Side-chain replacements in a nanobody modelled against the repressor YtrA

The starting design is a 125-residue nanobody (VHH) that sets its three CDR loops against a surface of the HTH-type transcriptional repressor YtrA formed largely by loops. All structures here are computed, so every effect on binding is a prediction, not a measurement.

Target sequence: MGTSPHQFDIAPSSGVPIYRQIVDQVIALVAGGRLTPGDFLPSVRQVAQTADVNPMTVSKAYGLLEAEGVVERVRGQGMCVSASAASGPLAERRKQAQELLAPAIHRARLLGLTDKQIRALFDATLKDSSP

Starting design: QVQLVESGGGLVQAGGSLRLSCAASGRTDIIKMMGWFRQAPGKEREFVAAINRVFKITYYADSVKGRFTISRDNAKNTVYLQMNSLKPEDTAVYYCAAALRLTANYGDEKEYNYWGQGTQVTVSS

Modelled complex:
């Protein structure tokens, strides 16, 4: 069954170009912390064989990631997650998440909840479906 | 702060099969690659196989390709090495190793941060 395969999870008939799917998945892995600066992406050949896609499509995706500063080419080794990309996109996403959370925390305080109670609610929500 | 424990070694006749296991514990969330290395008496430790845990891509030394398979149990922090068509030259202590980053140099033992104690595999002729 049924444990999900690792990314890259390519859906050729999804209406989204394959190279875009690859780009979006790399960006998501960086944003989620699964890829960090100094991590190498798999080679174009390895991805093409594993995902059963044209190597040129993978190369196009890697080129776009390089052009946007998400990865950088390391001579003789391939594509590596850039330090600036992890700092920039992650820092921006953390800030956006804080902007979503701040009003909720403010309202919880207006309802009389203590910081301890607020932390307990977040912990419970993160851990299971039974608050 | 990662501990690796190998198991599944033993004595087997040539042509036989063994399945090695490597259970990881501790801060397993920071492990990005896991690999198997082996060291025969009087020889340097050599690369056998590795798995990229982020992209689930596998790598093999030429000497074992087609005979050995590295895999991962999604329900456990455990990596397996299925060894088929074993030969006397496969006799060695097999070590599990973990790397904290994805490396292009997956066959270089210096890229691996944590190591198990090893498990003996002996293939009789």
């Amino acid at each position: 069954m049924g444990t999900s395969p690792h990314q890259f999870d390519i859906a050729p008939s999804s209406g989204v170009p394959i190279y875009r799917q690859i780009v979006d998945q790399v960006i998501a892995l960086v944003a989620g912390g699964r890829l960090t600066p100094g991590d190498f992406l798999p080679s174009v050949r390895q991805v093409a064989q594993t995902a059963d896609v044209n190597p040129m499509t993978v190369s196009k995706a890697y080129g776009l990631l390089e052009a946007e500063g998400v990865v950088e080419r390391v001579r003789g080794q391939g594509m590596c997650v850039s330090a600036s990309a992890a700092s920039g996109p992650l820092a921006e996403r953390r800030k956006q998440a804080q902007e979503l959370l701040a009003p909720a925390i403010h309202r919880a305080r207006l309802l009389g909840l203590t910081d301890k109670q607020i932390r307990a609610l977040f912990d419970a929500t993160l851990k299971d479906s039974s608050p | 702060q990662v501990q690796l424990v190998e198991s599944g070694g033993g004595l087997v006749q040539a042509g036989g099969s063994l399945r090695l296991s490597c259970a990881a514990s501790g801060r397993t969330d920071i492990i990005k690659m896991m690999g198997w290395f082996r060291q025969a008496p009087g020889k340097e430790r050599e690369f056998v196989a590795a798995i990229n845990r982020v992209f689930k891509i596998t790598y093999y030394a030429d000497s074992v390709k087609g005979r050995f398979t590295i895999s991962r149990d999604n329900a456990k922090n455990t990596v397996y090495l299925q060894m088929n068509s074993l030969k006397p030259e496969d006799t060695a202590v097999y070590y599990c190793a973990a790397a904290l980053r994805l490396t292009a140099n997956y066959g270089d033992e210096k890229e691996y941060n944590y190591w198990g104690q090893g498990t003996q595999v002996t293939v009789s002729s």

Numbering is sequential along each chain and follows no antibody scheme. In CDR1, binder K32 forms a salt bridge with target D39 and a hydrogen bond with T36. In CDR2, F55 lies among target F8, L29, L35, L41 and P42. Around it, binder V54 meets target L29, K56 meets target H6, I57 rests on target P42 and Q46, and Y59 also reaches Q46. In CDR3, R101 hydrogen-bonds to the backbone of target G38, the L102 backbone bonds to target D39 and F40, and A104 lies against target F40 and Q77. Each step modifies the baseline, meaning the best design so far, and is compared with it.

Step 1. Y59W with L102Y makes the modelled interaction much weaker. In the baseline, Y59 rests on target Q46 and L102 runs alongside target D39 and F40. The variant cannot be placed reliably, so its contacts are unknown. Both replacements add bulk and might crowd the interface, but neither is tested alone.

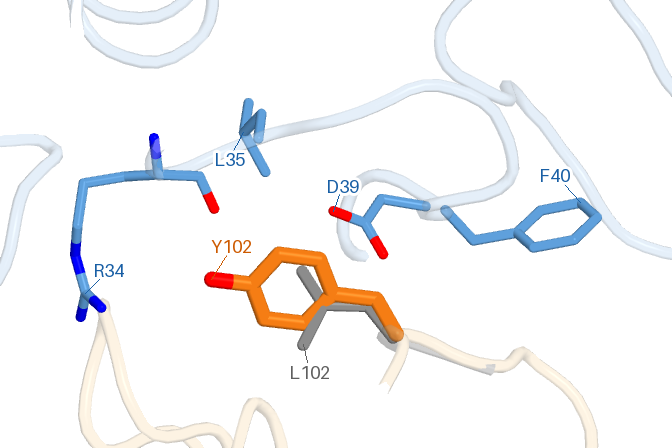
Binder L102Y is overlaid on the baseline pose, with the old side chain gray, the new one orange, and target R34, L35, D39 and F40 blue. These views use one predicted model apiece and draw its polar contacts as dashes; the text counts only contacts that most of the models share.

Step 2. D29G and L102N together weaken the modelled interaction. Binder position 29 has no lasting target contact in either form. N102 keeps the leucine's contacts and adds a hydrogen bond to the target F40 backbone. Binder V54 and R72 gain contacts near the target's N-terminus, while K32 loses its packing against target D39. The extra hydrogen bonds bring no net benefit, perhaps because polar groups must shed water to form them, or because glycine loosens CDR1.

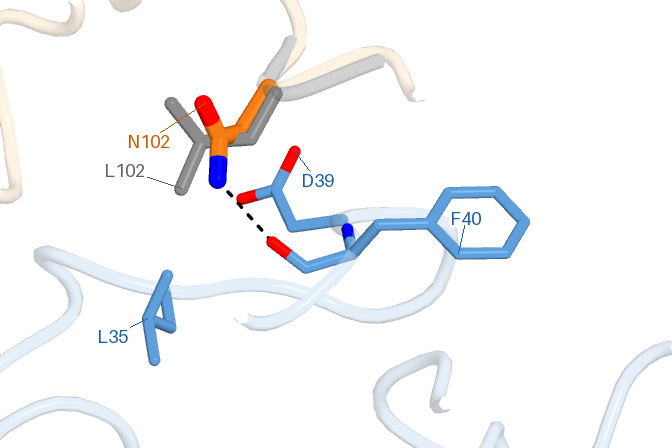
Binder L102N is shown with target L35, D39 and F40.

Step 3. With R53L, the modelled interaction gets much weaker. R53, in CDR2, only grazes target R34, yet the leucine variant has no dependable pose. So slight a contact does not explain so large a loss.

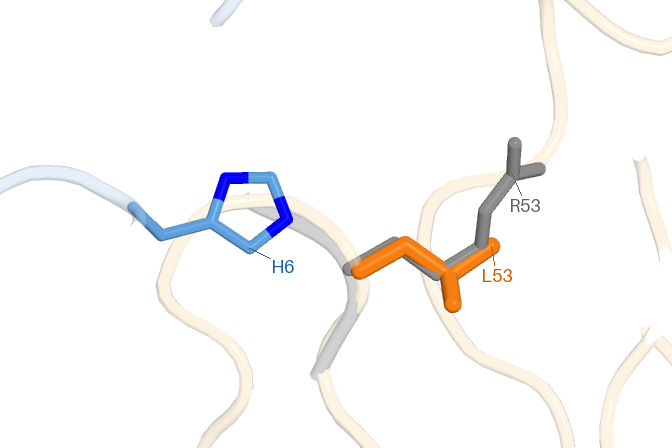
Binder R53L is overlaid on the baseline pose near target H6.

Step 4. Combining D29S with F55Y greatly weakens the modelled interaction. Binder D29 has no stable contact to lose, whereas F55 occupies the hydrophobic pocket around target F8, L29 and L35. No reliable pose emerges. Tyrosine plausibly pushes a hydroxyl among nonpolar side chains, although this pair does not isolate that effect.

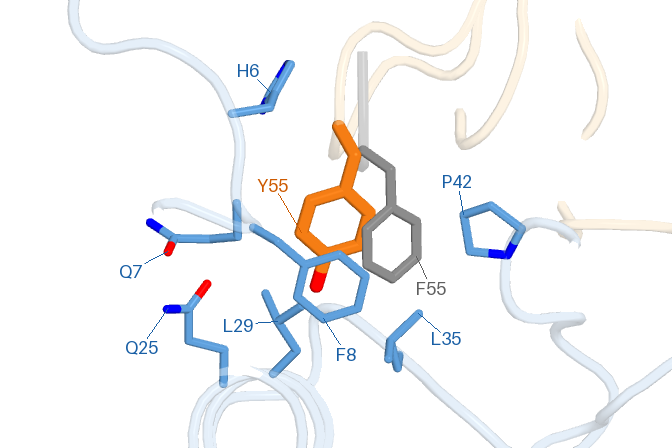
Binder F55Y is overlaid on the baseline pose among target residues including F8, L29, L35 and P42.

Step 5. V54T plus F55Y leaves the modelled interaction far weaker. The original residues both touch target L29, and the variant finds no settled position. Each replacement adds a hydroxyl to the nonpolar tip of CDR2, and the recurrence of F55Y casts suspicion on the tyrosine.

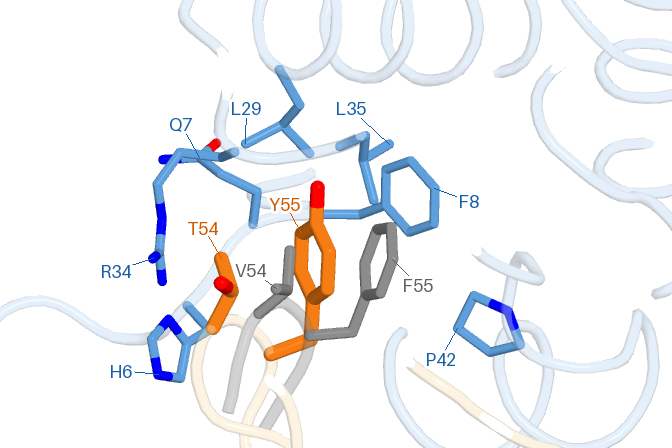
Binder V54T and F55Y are overlaid on the baseline pose near target F8, L29, R34, L35 and P42.

Step 6. L102Y paired with N105R gives a much weaker modelled interaction. Baseline L102 bonds through its backbone to target D39 and F40, while N105 only brushes target Q77. The variant's placement is uncertain. The loss resembles that in step 1, suggesting that a large ring fits poorly at position 102.

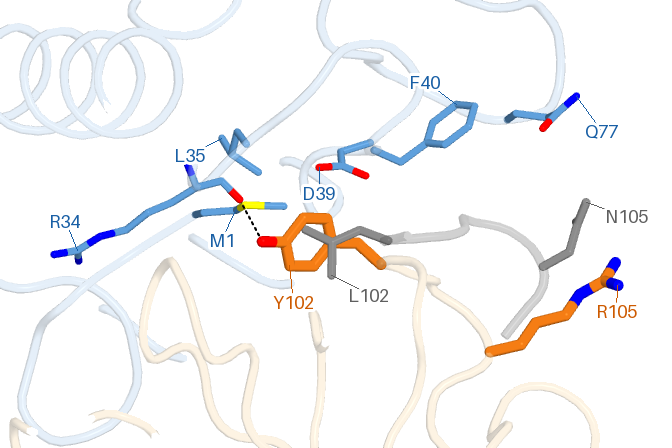
Binder L102Y and N105R are shown with target residues including D39, F40 and Q77.

Step 7. After R53Y and L102Y, the modelled interaction weakens sharply. Without a trustworthy pose, the fate of the light R53 contact with target R34 and of the L102 backbone bonds is unknown. L102Y has now fared badly with three different partners, which implicates it without isolating it.

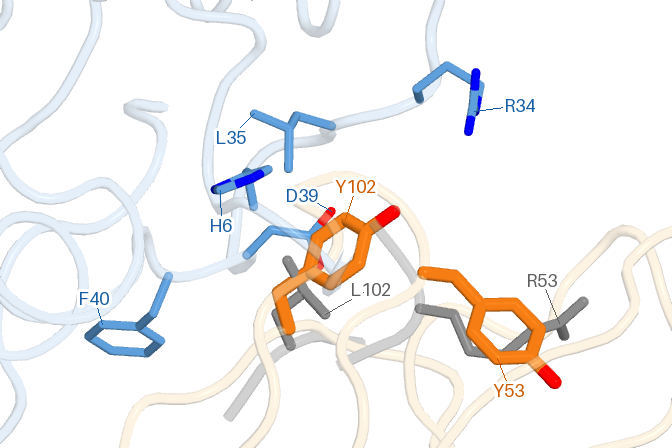
Binder R53Y and L102Y are shown with target H6, R34, L35, D39 and F40.

Step 8. R53L with R101T leaves the modelled interaction essentially unchanged, and the baseline is retained. L53 grazes target R34 as arginine does. T101 gives up the hydrogen bond to target G38 and only skims D39, so that bond appears dispensable. The contrast with step 3 suggests that the effect of R53L depends on the residue at position 101.

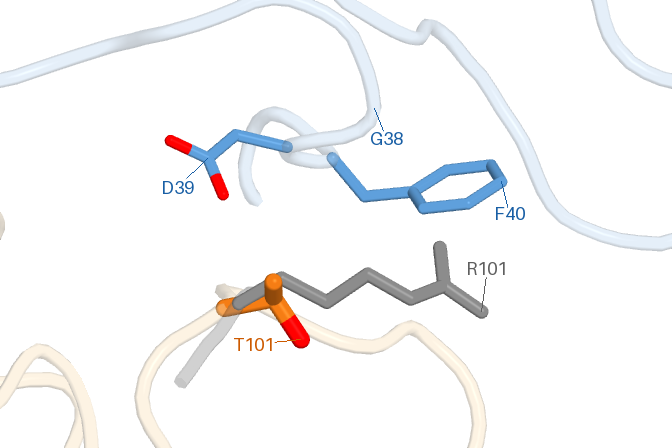
Binder R101T is shown with target G38, D39 and F40.

Step 9. N52G and V54L yield a weaker modelled interaction. Glycine loses the faint contact of N52 with target P42. L54 reaches beyond target L29 to H6, R34 and L35 and forms a backbone hydrogen bond with H6. The pose shifts: binder N105 bonds to target Q77, and F55 gains target H6 but loses L41. The larger leucine or the more flexible glycine may unseat F55, offsetting the added contacts.

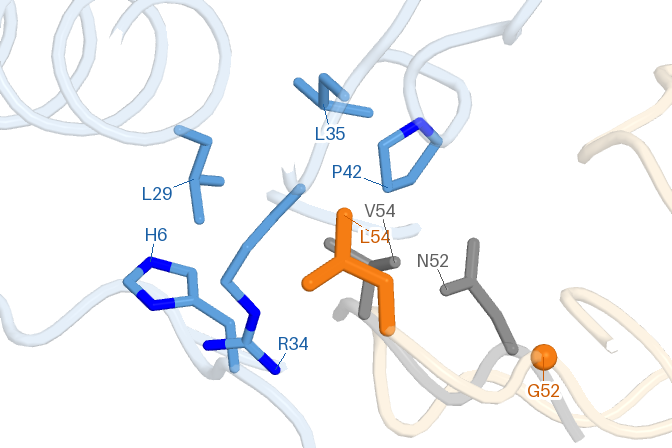
Binder N52G and V54L are shown with target H6, L29, R34, L35 and P42.

Step 10. R101I with T103S makes the modelled interaction stronger, and both enter the baseline. I101 trades the hydrogen bond to target G38 for light contact with G38 and D39, while S103 brushes target F40 as threonine does. These contacts do not explain the gain. The replacements flank binder L102 and might help its backbone settle, but neither can be credited separately.

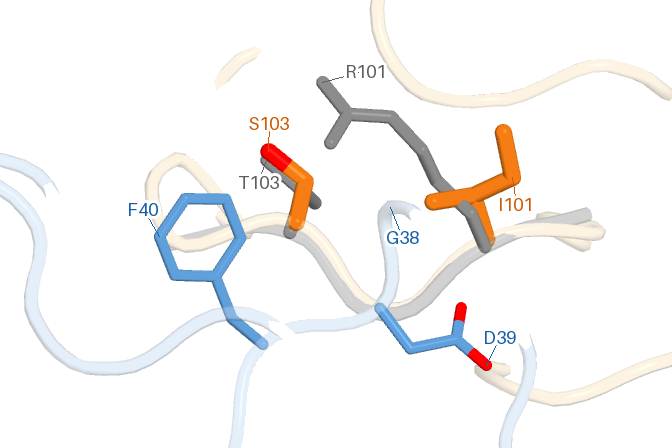
Binder R101I and T103S are shown with target G38, D39 and F40.

Step 11. F55Y alone makes the modelled interaction far weaker. Phenylalanine sits among target F8, L29, L35, L41 and P42, whereas the tyrosine variant cannot be positioned with confidence. One added hydroxyl is enough for the loss, probably because the pocket offers it too little room or no hydrogen-bonding partner.

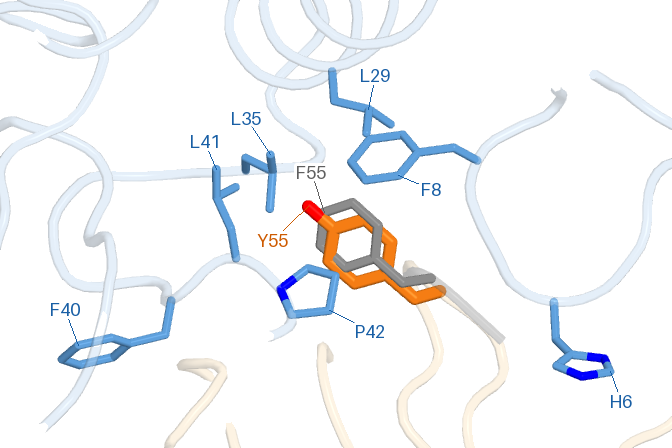
Binder F55Y is shown with target residues including F8, L29, L35, L41 and P42.

Step 12. With N52R and F55M, the modelled interaction is much weaker. N52 has no persistent contact in this baseline, F55 fills the pocket, and the variant lacks a reliable pose. Methionine is nonpolar but may be a poor substitute for a flat, rigid ring. The long, charged R52 could equally be responsible.

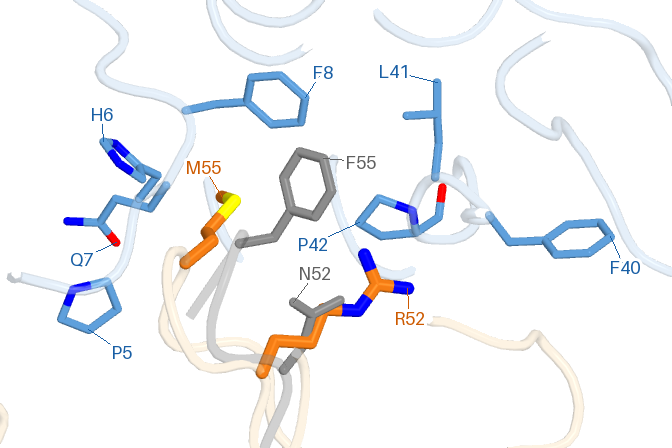
Binder N52R and F55M are overlaid on the baseline pose near target H6, F8, F40, L41 and P42.

Step 13. R53L, now alongside I101 and S103, strengthens the modelled interaction and joins the baseline. A glancing contact with target P5 gives way to one with R34, and binder K56 loses a backbone hydrogen bond that it makes with target H6 in the preceding baseline. The contacts offer no clear cause. Together with steps 3 and 8, this shows that one replacement can fare very differently as the surrounding sequence changes.

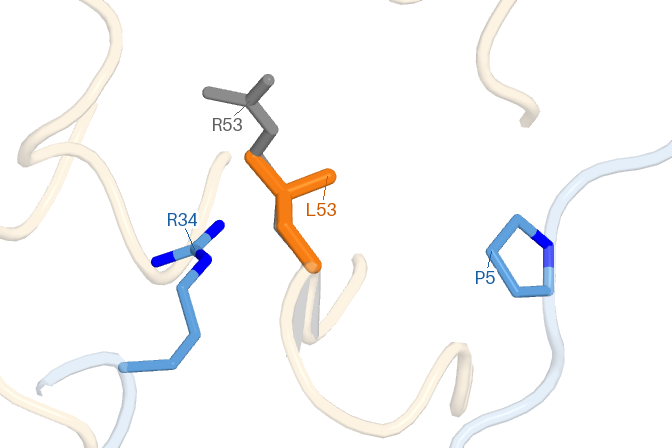
Binder R53L is shown with target P5 and R34.

Step 14. K56R and A104P give a stronger modelled interaction, and both are carried forward. K56 only skims target S4 through Q7, whereas R56 lies firmly against P5 and Q7. P104 keeps the alanine's contacts with target F40 and Q77. Arginine's broad guanidinium group may cover the N-terminal loop better, and proline may stiffen CDR3 in a suitable shape, but their contributions are not separated.

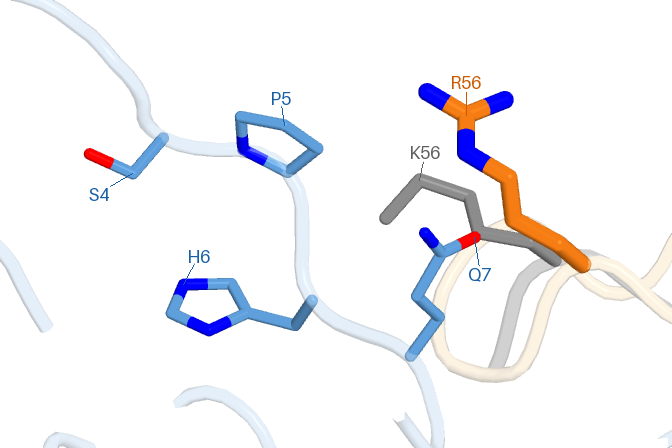
Binder K56R is shown with target S4, P5, H6 and Q7.

Step 15. F55Y combined with L102P weakens the modelled interaction greatly. The variant has no dependable pose to compare with the baseline's filled pocket and backbone bonds to target D39 and F40. F55Y could account for this, given step 11. Proline also lacks the backbone NH that position 102 may need for those bonds.

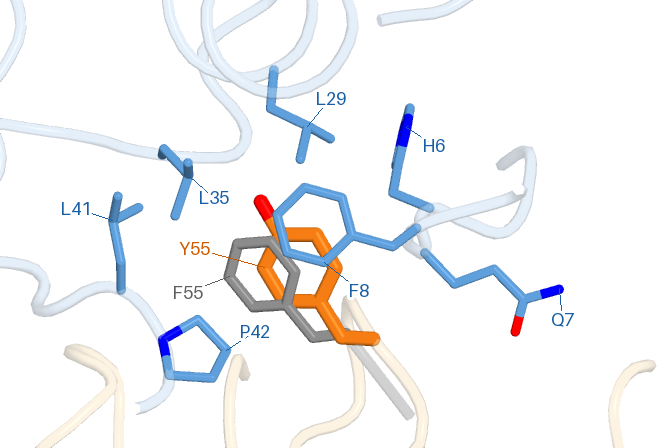
Binder F55Y is overlaid on the baseline pose near target F8, L29, L35, L41 and P42.

Step 16. P104K results in a much weaker modelled interaction, so proline stays. Lysine still meets target Q77 but loses F40, and a new contact between binder R56 and target S4 does not compensate. Alanine and proline both lie against F40, suggesting that this aromatic surface suits a compact nonpolar residue better than a long, charged one.

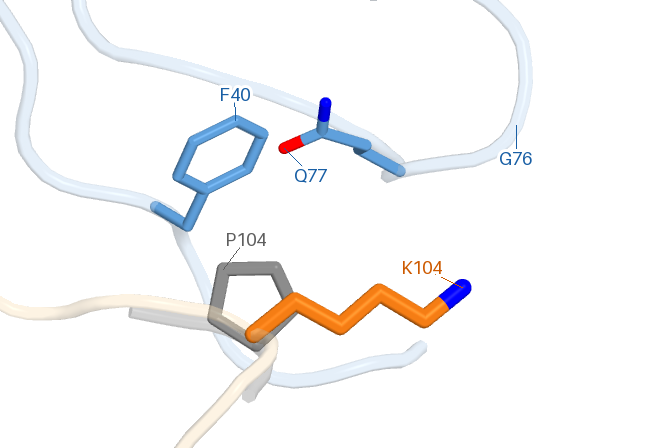
Binder P104K is shown with target F40, G76 and Q77.

The best design is the baseline from step 14, carrying R53L, K56R, R101I, T103S and A104P. Its modelled interaction is much stronger than that of the starting design, and its interface is predicted with confidence.

Final design: QVQLVESGGGLVQAGGSLRLSCAASGRTDIIKMMGWFRQAPGKEREFVAAINLVFRITYYADSVKGRFTISRDNAKNTVYLQMNSLKPEDTAVYYCAAALILSPNYGDEKEYNYWGQGTQVTVSS

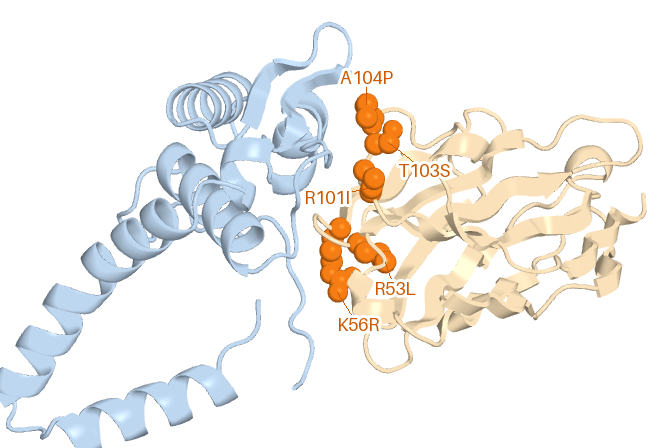
The final complex is shown with the target pale blue, the binder pale orange, and side chains that differ from the start as orange spheres.

Against YtrA, the predictions favor a binder anchored by phenylalanine at position 55, in the pocket of target F8, L29, L35, L41 and P42, and by leucine at 102, with its backbone bonded to target D39 and F40. Around these anchors they favor valine at 54 and, as a pair, arginine at 56 against the target's N-terminal loop and proline at 104 against target F40. Isoleucine at 101 with serine at 103 is also preferred, as is leucine at 53 once that pair is present. The binder's K32 salt bridge, its I31 backbone bond to target R34, and the contacts of I57 and Y59 with target Q46 complete the interface, though none is tested alone. The predictions argue against tyrosine at 55 and lysine at 104 and, from paired replacements only, against tyrosine at 102. Extra contacts are not in themselves favored, and those that come with a shifted F55 deserve particular caution.